# Nanobody designs against a Pirellula helix-turn-helix domain protein

The target was a helix-turn-helix domain protein from Pirellula sp. SH-Sr6A.

Target sequence: MPLQTKNDCFLTTAEAADYLGFAEDTVRRYVYRGLIEAQKLGKNLVVLRSECDRYMTEKRGPGRPKENP

Starting nanobody (VHH), numbered sequentially along the chain: QVQLQESGGGLVMTGGSLRLSCAVSGRTDSLHRVAWFRQAPGKEREFVSGMQLKFGVTYSADSVKDRFTISRDKTKNTVYLQMNSLKPEDTAVYYCAAGSRGNPGGLVEEDGYNYWGQGTQVTVSS

In silico complex, binder last:
Amino acid sequence: MPLQTKNDCFLTTAEAADYLGFAEDTVRRYVYRGLIEAQKLGKNLVVLRSECDRYMTEKRGPGRPKENP
Amino acid sequence: QVQLQESGGGLVMTGGSLRLSCAVSGRTDSLHRVAWFRQAPGKEREFVSGMQLKFGVTYSADSVKDRFTISRDKTKNTVYLQMNSLKPEDTAVYYCAAGSRGNPGGLVEEDGYNYWGQGTQVTVSS
Repeated sequence: MPLQTKNDCFLTTAEAADYLGFAEDTVRRYVYRGLIEAQKLGKNLVVLRSECDRYMTEKRGPGRPKENP
Repeated sequence: QVQLQESGGGLVMTGGSLRLSCAVSGRTDSLHRVAWFRQAPGKEREFVSGMQLKFGVTYSADSVKDRFTISRDKTKNTVYLQMNSLKPEDTAVYYCAAGSRGNPGGLVEEDGYNYWGQGTQVTVSS
């Protein structure tokens, strides 16, 4: 069980990008590609901090796109 | 642009402890994450423990999560790996790695890291 399940929160795409170390637009692209789960809050996309943690700690197999080989 | 230098490896008995250090120099303000990886002879290099620097989030591989702790001293730009209850299967070359902001890799895969040290040998004897 992840250690951070008690204190989850929603991040904007800009906050998620900062948390993940991405360029700001990369979060939107990853949501579109299904690599990061997001929800709509009104017209805006939001991402759970726990989803960012899952992304950072999930092992990925061959065929996953890489931006900087 | 960023240089990593590991130290603290050596020979230790089963059940013992060892602390590895990784001195980080250069443009460290561009870094998002640091980690330790290890490679035993004849095996693929594997993730051991890592840290997302801004928020201090850490994660360790299941095989070491109760025994190894990653930490950082910001004032010395040094990353540590405290290894307790060492076992012979922990014998490996340990590498310090760092990943820049803008690198889309995650914490646990090698492609999240674009700077690597030369490694330090840890040997755990029976």

All structures here were modelled, and every effect on binding is a prediction rather than a measurement.

## Design 1: H32N

His32, in the binder's CDR1, hydrogen-bonded to the backbone of target Tyr19, Leu20 and Gly21 and rested against the last two. In the H32N variant, predicted recognition of the target was poorer than in the starting design. No reliable pose emerged. Asparagine can form hydrogen bonds, but probably could not match the ring's reach and packing where this target helix ends.

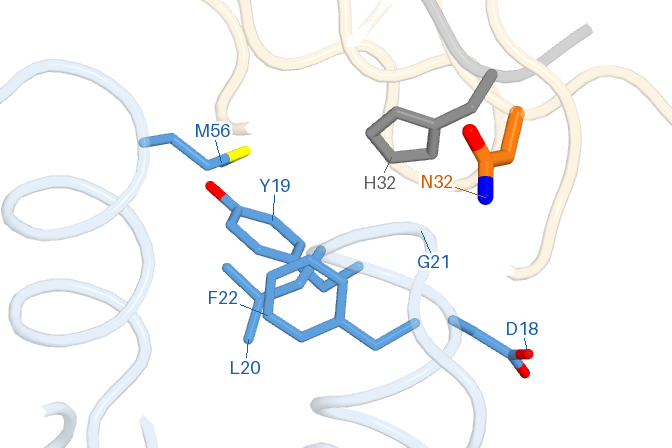
H32N near target Tyr19, Leu20 and Gly21, with the old side chain gray, the new one orange and target residues blue. Each close-up shows one of several predicted models, with close polar atoms joined by dashes; only those that persist from model to model count as bonds in the text.

## Design 2: K54R

Binder Lys54, in CDR2, lay against target Asp18 and formed a salt bridge with it. K54R was predicted to impair binding, and the complex could not be modelled with confidence. Arginine keeps the positive charge, so the site may also depend on lysine's slimmer shape.

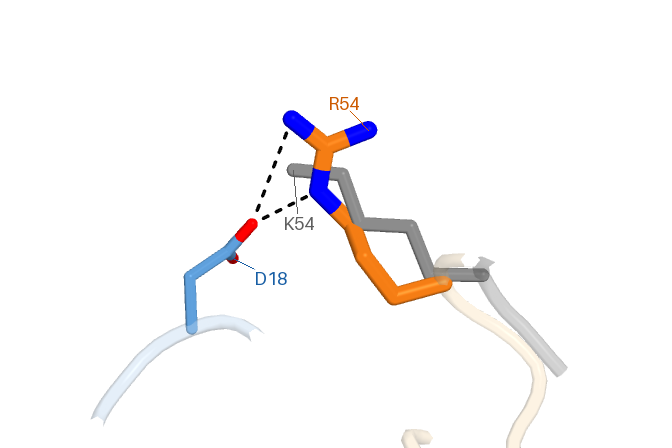
K54R beside target Asp18.

## Design 3: H32E and P104H

Binder His32 held the target backbone from Tyr19 to Gly21, while Pro104 in CDR3 hydrogen-bonded through its own backbone to target Tyr55. Predicted binding under H32E and P104H was impaired, with no dependable pose. Glutamate would be a poor partner for backbone carbonyls, and histidine would loosen a proline-constrained loop, but the two effects could not be separated.

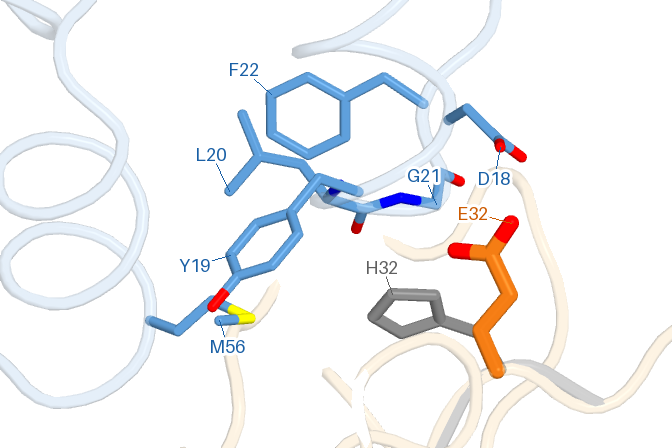
H32E near target Tyr19, Leu20 and Gly21, with the variant laid onto the earlier design's pose.

## Design 4: K54Y

This change put an aromatic ring in place of binder Lys54, the salt-bridge partner of target Asp18. In the K54Y variant, modelled recognition was poorer and the placement on the target was uncertain. Taken with K54R, this suggested that the site favors a positive charge on a narrow, flexible chain.

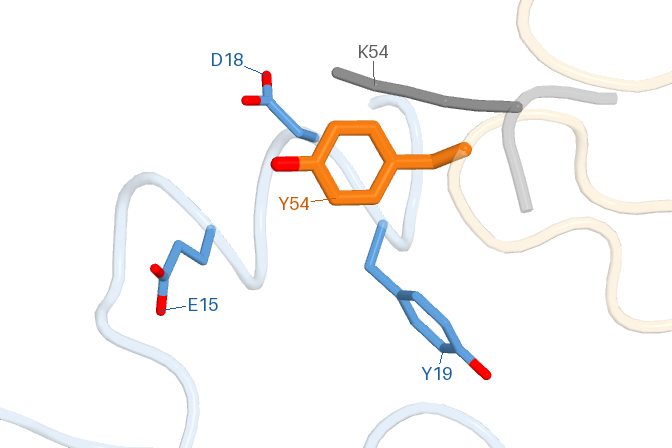
K54Y near target Glu15, Asp18 and Tyr19.

## Design 5: L107T

Binder Leu107, in CDR3, packed against target Met56, and their backbones shared a hydrogen bond. L107T was expected to weaken binding. It gave no trustworthy pose. Threonine is smaller and more polar, so it probably offered the methionine too little hydrophobic surface.

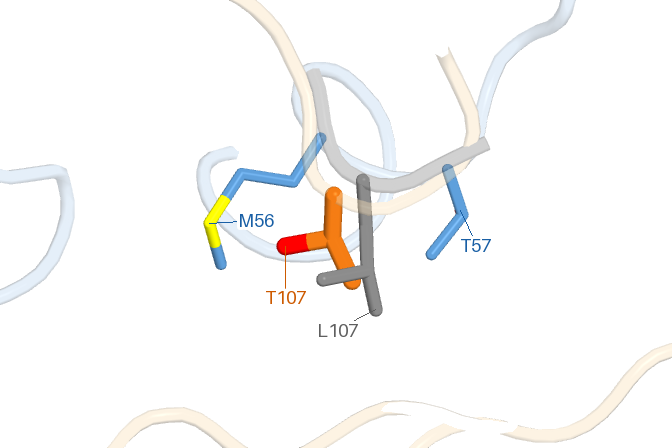
L107T near target Met56 and Thr57.

## Design 6: Q52F

Binder Gln52, in CDR2, hydrogen-bonded to the backbone of target Tyr19 and touched Met56. Computed binding under Q52F was impaired, and the model did not settle on a pose. A rigid phenyl ring may have been too bulky for the space between those two target residues.

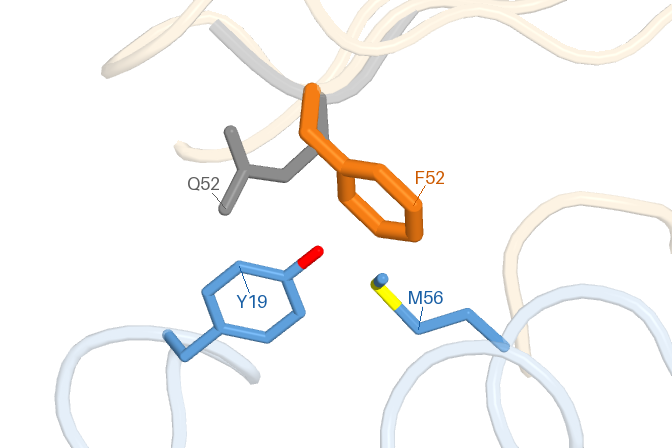
Q52F near target Tyr19 and Met56, with the variant laid onto the earlier design's pose.

## Design 7: R101P

Binder Arg101, in CDR3, made a second salt bridge to target Asp18. In the R101P variant, predicted recognition was poorer, with no convincing arrangement of the complex. Proline removed the charge and may also have distorted the backbone at neighboring Gly102, which had hydrogen-bonded to target Gly21.

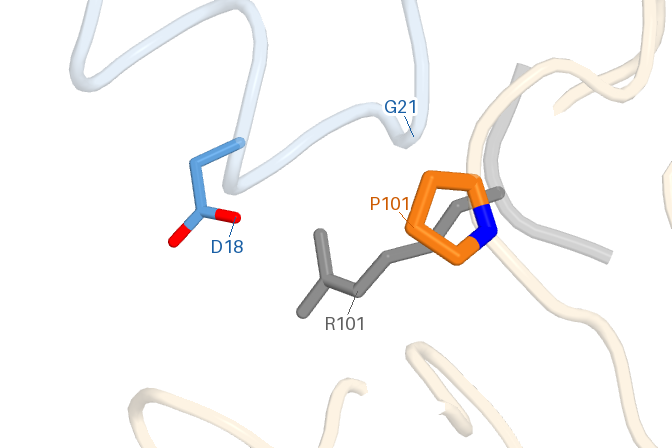
R101P near target Asp18 and Gly21.

## Design 8: G106T

Binder Gly106, in CDR3, only grazed target Met56 and Arg60. G106T left predicted binding about where it was and was not kept. Threonine packed against target Tyr55 and Met56, but binder Pro104 lost its hydrogen bond to target Tyr55, and binder Val108 lost contact with target Lys59. The gains and losses apparently cancelled.

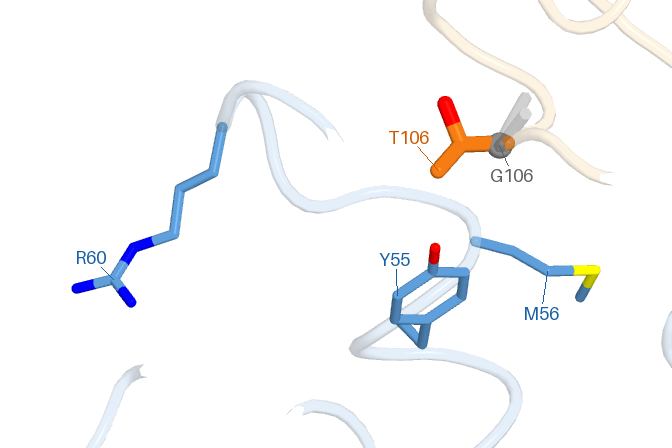
G106T near target Tyr55, Met56 and Arg60.

## Design 9: D111Q

Binder Asp111, in CDR3, formed a salt bridge with Lys66 near the target's C-terminus. Modelled binding under D111Q was essentially preserved, and the starting sequence remained the best design so far. Glutamine found no lasting partner, and the bond from binder Pro104 to target Tyr55 also disappeared. The salt bridge probably contributed little, as is common for exposed charge pairs.

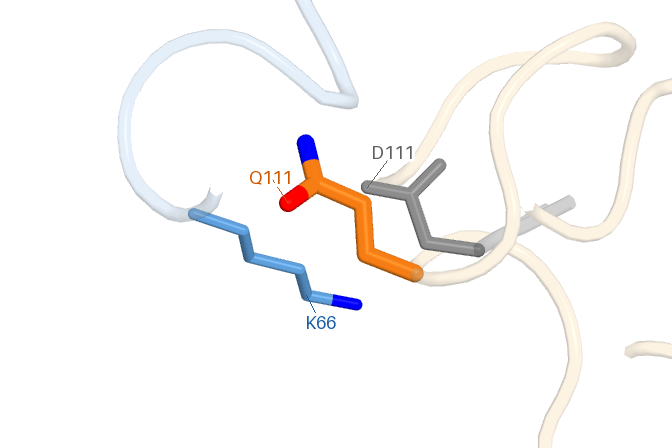
D111Q near target Lys66.

## Design 10: H32F

This change swapped binder His32, which bonded to the target backbone at Tyr19, Leu20 and Gly21, for a nonpolar ring. In the H32F variant, computed recognition was poorer and no pose was well supported. Phenylalanine has no side-chain hydrogen-bonding groups, so a ring alone seemed insufficient here.

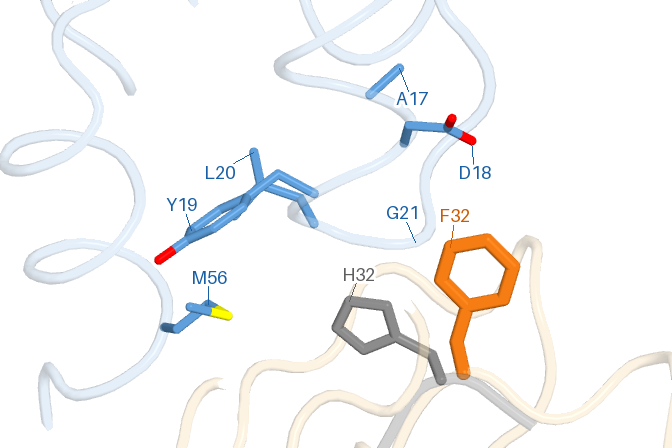
H32F near target Tyr19, Leu20 and Gly21.

## Design 11: G102Y and P104V

Both CDR3 residues bonded through their backbones, binder Gly102 to target Gly21 and binder Pro104 to target Tyr55. G102Y with P104V was predicted to impair binding. The pose was unreliable. Tyrosine may have crowded the close approach that glycine allowed, although valine could also have been responsible.

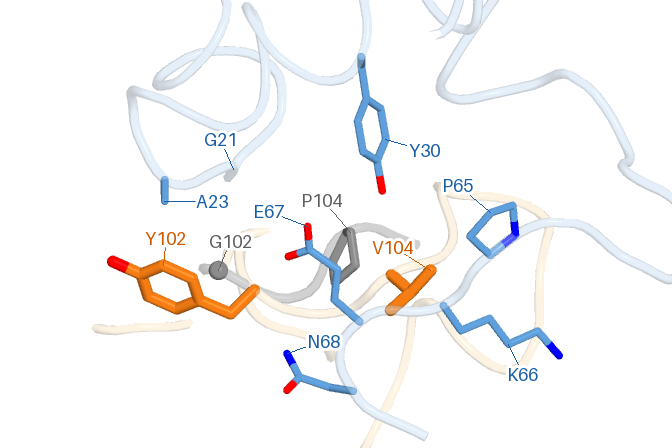
G102Y and P104V near target Gly21 and Tyr30, with the variant laid onto the earlier design's pose.

## Design 12: P104D and E109D

Binder Pro104 made its backbone bond to target Tyr55, while Glu109, also in CDR3, lay against target Lys59 and hydrogen-bonded to the backbone of Arg60. Predicted binding under P104D and E109D was improved, and this became the best design so far.

Binder Asp104 kept the backbone bond, packed against target Phe22 and Tyr30, and added a hydrogen bond to Tyr30. Binder Asp109 made the same contacts as the glutamate had. A carboxylate is a good acceptor for a tyrosine hydroxyl, making position 104 a plausible source of the gain, but neither change was tested alone.

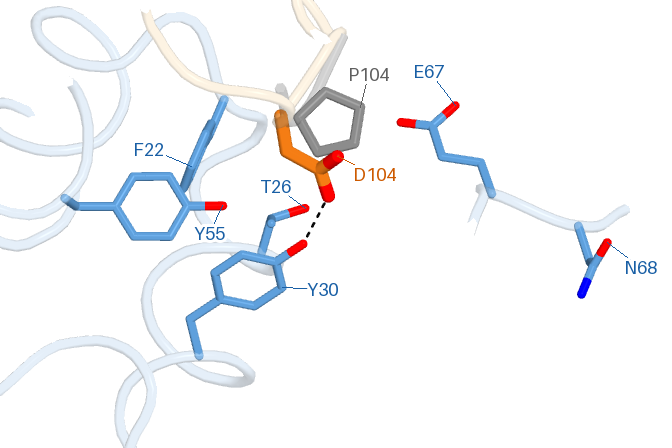
P104D near target Phe22, Thr26, Tyr30 and Tyr55.

## Design 13: Q52L

In the best design so far, binder Gln52 hydrogen-bonded to the backbone of target Tyr19. In the Q52L variant, predicted recognition was far better, and the change was carried forward.

Leucine gave up the hydrogen bond and packed against target Tyr19 instead. Binder Phe55 gained contact with target Asp18, while binder Asp109 lost contact with target Lys59. Given the earlier Q52F result, this spot probably suited a hydrophobic side chain of moderate size that could fit around the tyrosine ring.

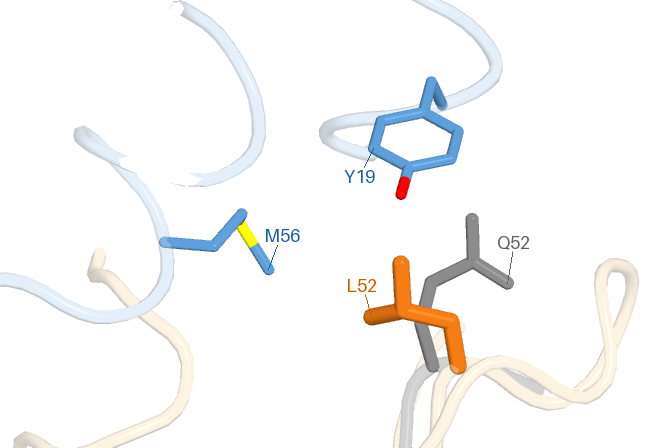
Q52L near target Tyr19 and Met56.

## Design 14: R33Y

Binder Arg33, in CDR1, hydrogen-bonded to the backbone of target Leu20. R33Y was expected to impair binding and was set aside.

Tyrosine packed against target Met56 but lost that bond. Binder His32 and Asp104 no longer packed against target Leu20 and Phe22, respectively, and binder Val108 lost a backbone bond to target Met56. Arginine's long hydrogen-bond donor probably helped seat both loops.

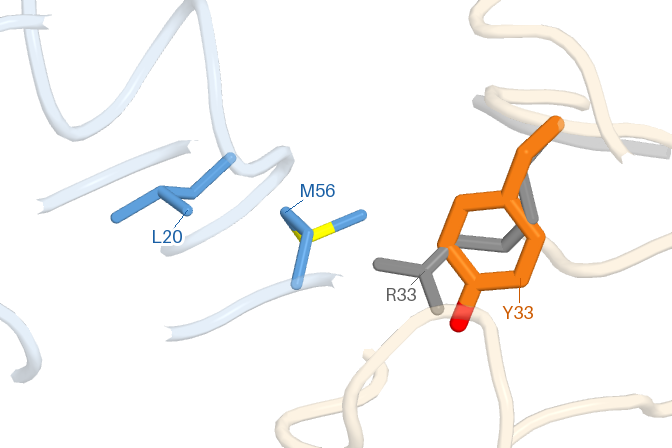
R33Y near target Leu20 and Met56.

## Design 15: Y59D

Binder Tyr59, in CDR2, rested against target Thr57. Predicted binding under Y59D was severely impaired, and no credible pose remained. That one contact did not explain so large a loss. Aspartate may have both left a gap and brought a negative charge near the target's Asp53.

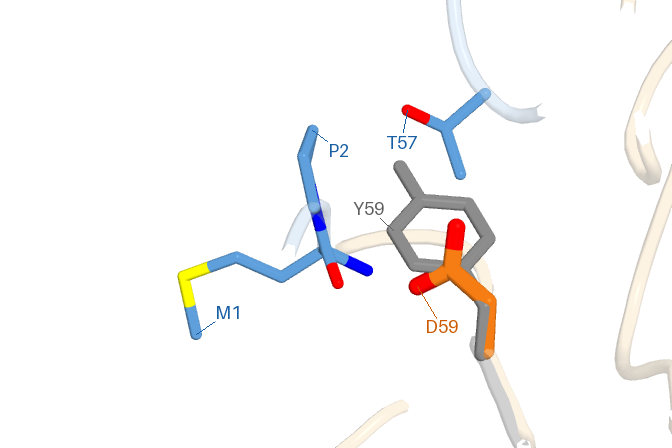
Y59D near target Thr57, with the variant laid onto the earlier design's pose.

## Design 16: L107I

Binder Leu107 still packed against target Met56 and shared a backbone hydrogen bond with it. In the L107I variant, modelled recognition was better, making it the best design so far.

Isoleucine made the same contacts, so they did not account for the gain. Its branching may have fitted the methionine better or steadied the loop. Threonine branches similarly but had fared worse, which suggested that hydrophobic bulk was also needed.

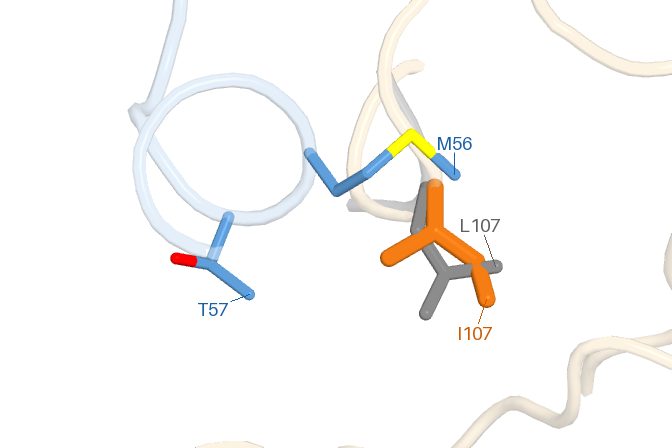
L107I near target Met56 and Thr57.

## Design 17: H32N

H32N was tried again, now alongside Q52L, P104D, L107I and E109D. Binder His32 here bonded to the backbone of target Tyr19 and Gly21 and packed against Leu20 and Gly21. The change was predicted to weaken binding and was dropped.

Asparagine kept only the bond to target Gly21. Binder Arg33 and Arg101 lost their bonds to the backbone of target Leu20 and Asp18. Binder Leu52 shifted from target Tyr19 to Met56, and binder Asp104 gained packing and a hydrogen bond with target Thr26. Histidine therefore seemed to hold its neighbors in register.

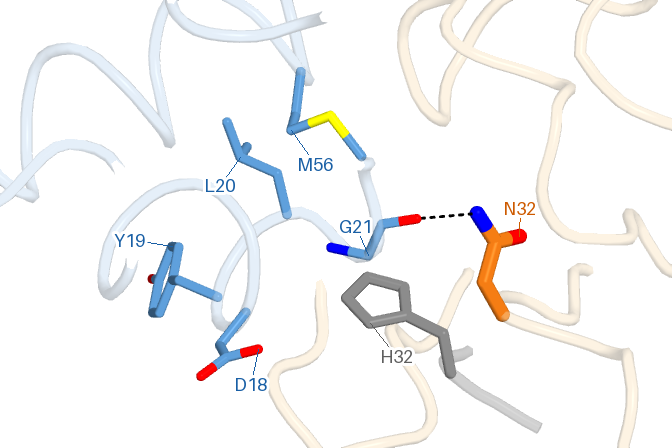
H32N near target Asp18, Tyr19, Leu20, Gly21 and Met56.

## Design 18: H32N and F55Y

Binder His32 gripped the target from Tyr19 to Gly21, and binder Phe55, in CDR2, packed against target Asp18 and Tyr19. Computed binding under H32N and F55Y was greatly impaired, and neither change was kept.

Binder Asn32 bonded only to the backbone of target Leu20. The binder's new Tyr55 kept its packing and added a hydrogen bond to target Asp18. The loss exceeded that from H32N alone, so the hydroxyl gave no rescue and may have hurt in this combination, though its contacts did not show why.

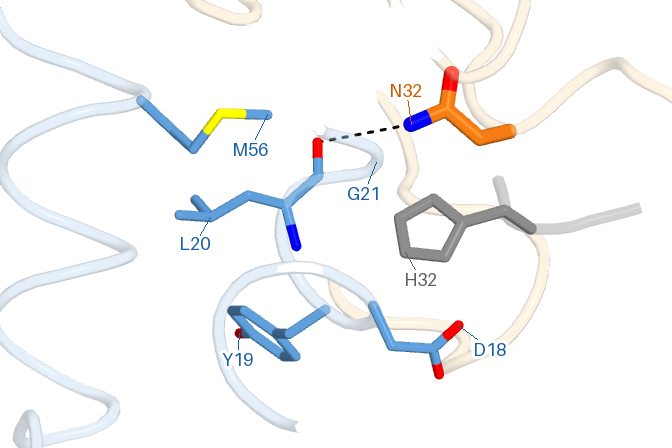
H32N near target Tyr19, Leu20 and Gly21.

## The best design

Design 16 was the best overall, carrying Q52L, P104D, L107I and E109D. Its predicted binding was far better than that of the starting design, and its interface was modelled with moderate confidence.

Final sequence: QVQLQESGGGLVMTGGSLRLSCAVSGRTDSLHRVAWFRQAPGKEREFVSGMLLKFGVTYSADSVKDRFTISRDKTKNTVYLQMNSLKPEDTAVYYCAAGSRGNDGGIVDEDGYNYWGQGTQVTVSS

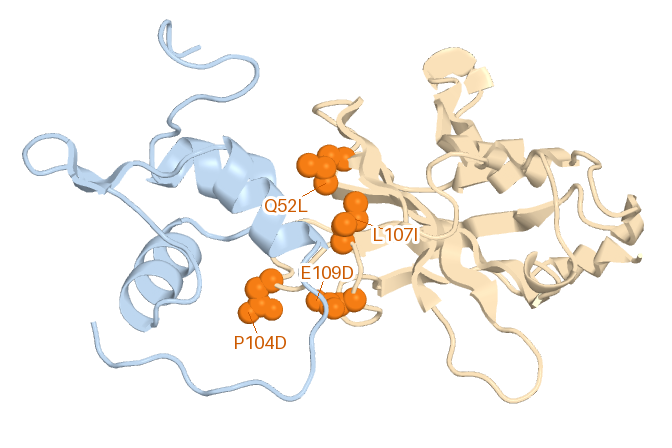
The whole final complex, with the target pale blue, the binder pale orange and side chains that differ from the start as orange spheres.

## What this target wants from a binder

At the target's Asp18 to Gly21 stretch, the predictions favored binder His32 and Arg33 for backbone hydrogen bonds, Lys54 and Arg101 for salt bridges to Asp18, and Gly102 for a close backbone approach to Gly21. Around target Tyr19, they favored hydrophobic cover from binder Leu52, Phe55 and Val57, with leucine at 52 giving the largest predicted gain.

At the target's Asp53 to Thr57 helix, they favored an aliphatic residue at binder position 107, preferably isoleucine, against Met56, with binder Val108 adding a backbone bond and packing. They also favored keeping binder Tyr59, which in the final model hydrogen-bonded to target Tyr19 and Asp53 and packed along that helix. Binder Asp104 reached target Tyr30 and binder Asp109 paired with target Arg60, though these two were favored only as a pair. Binder positions 106 and 111 each tolerated the one change tried.

The predictions argued against replacing binder His32, Arg33, Lys54 or Arg101, and against phenylalanine at 52, aspartate at 59 or threonine at 107. New contacts did not help when established ones were lost in exchange.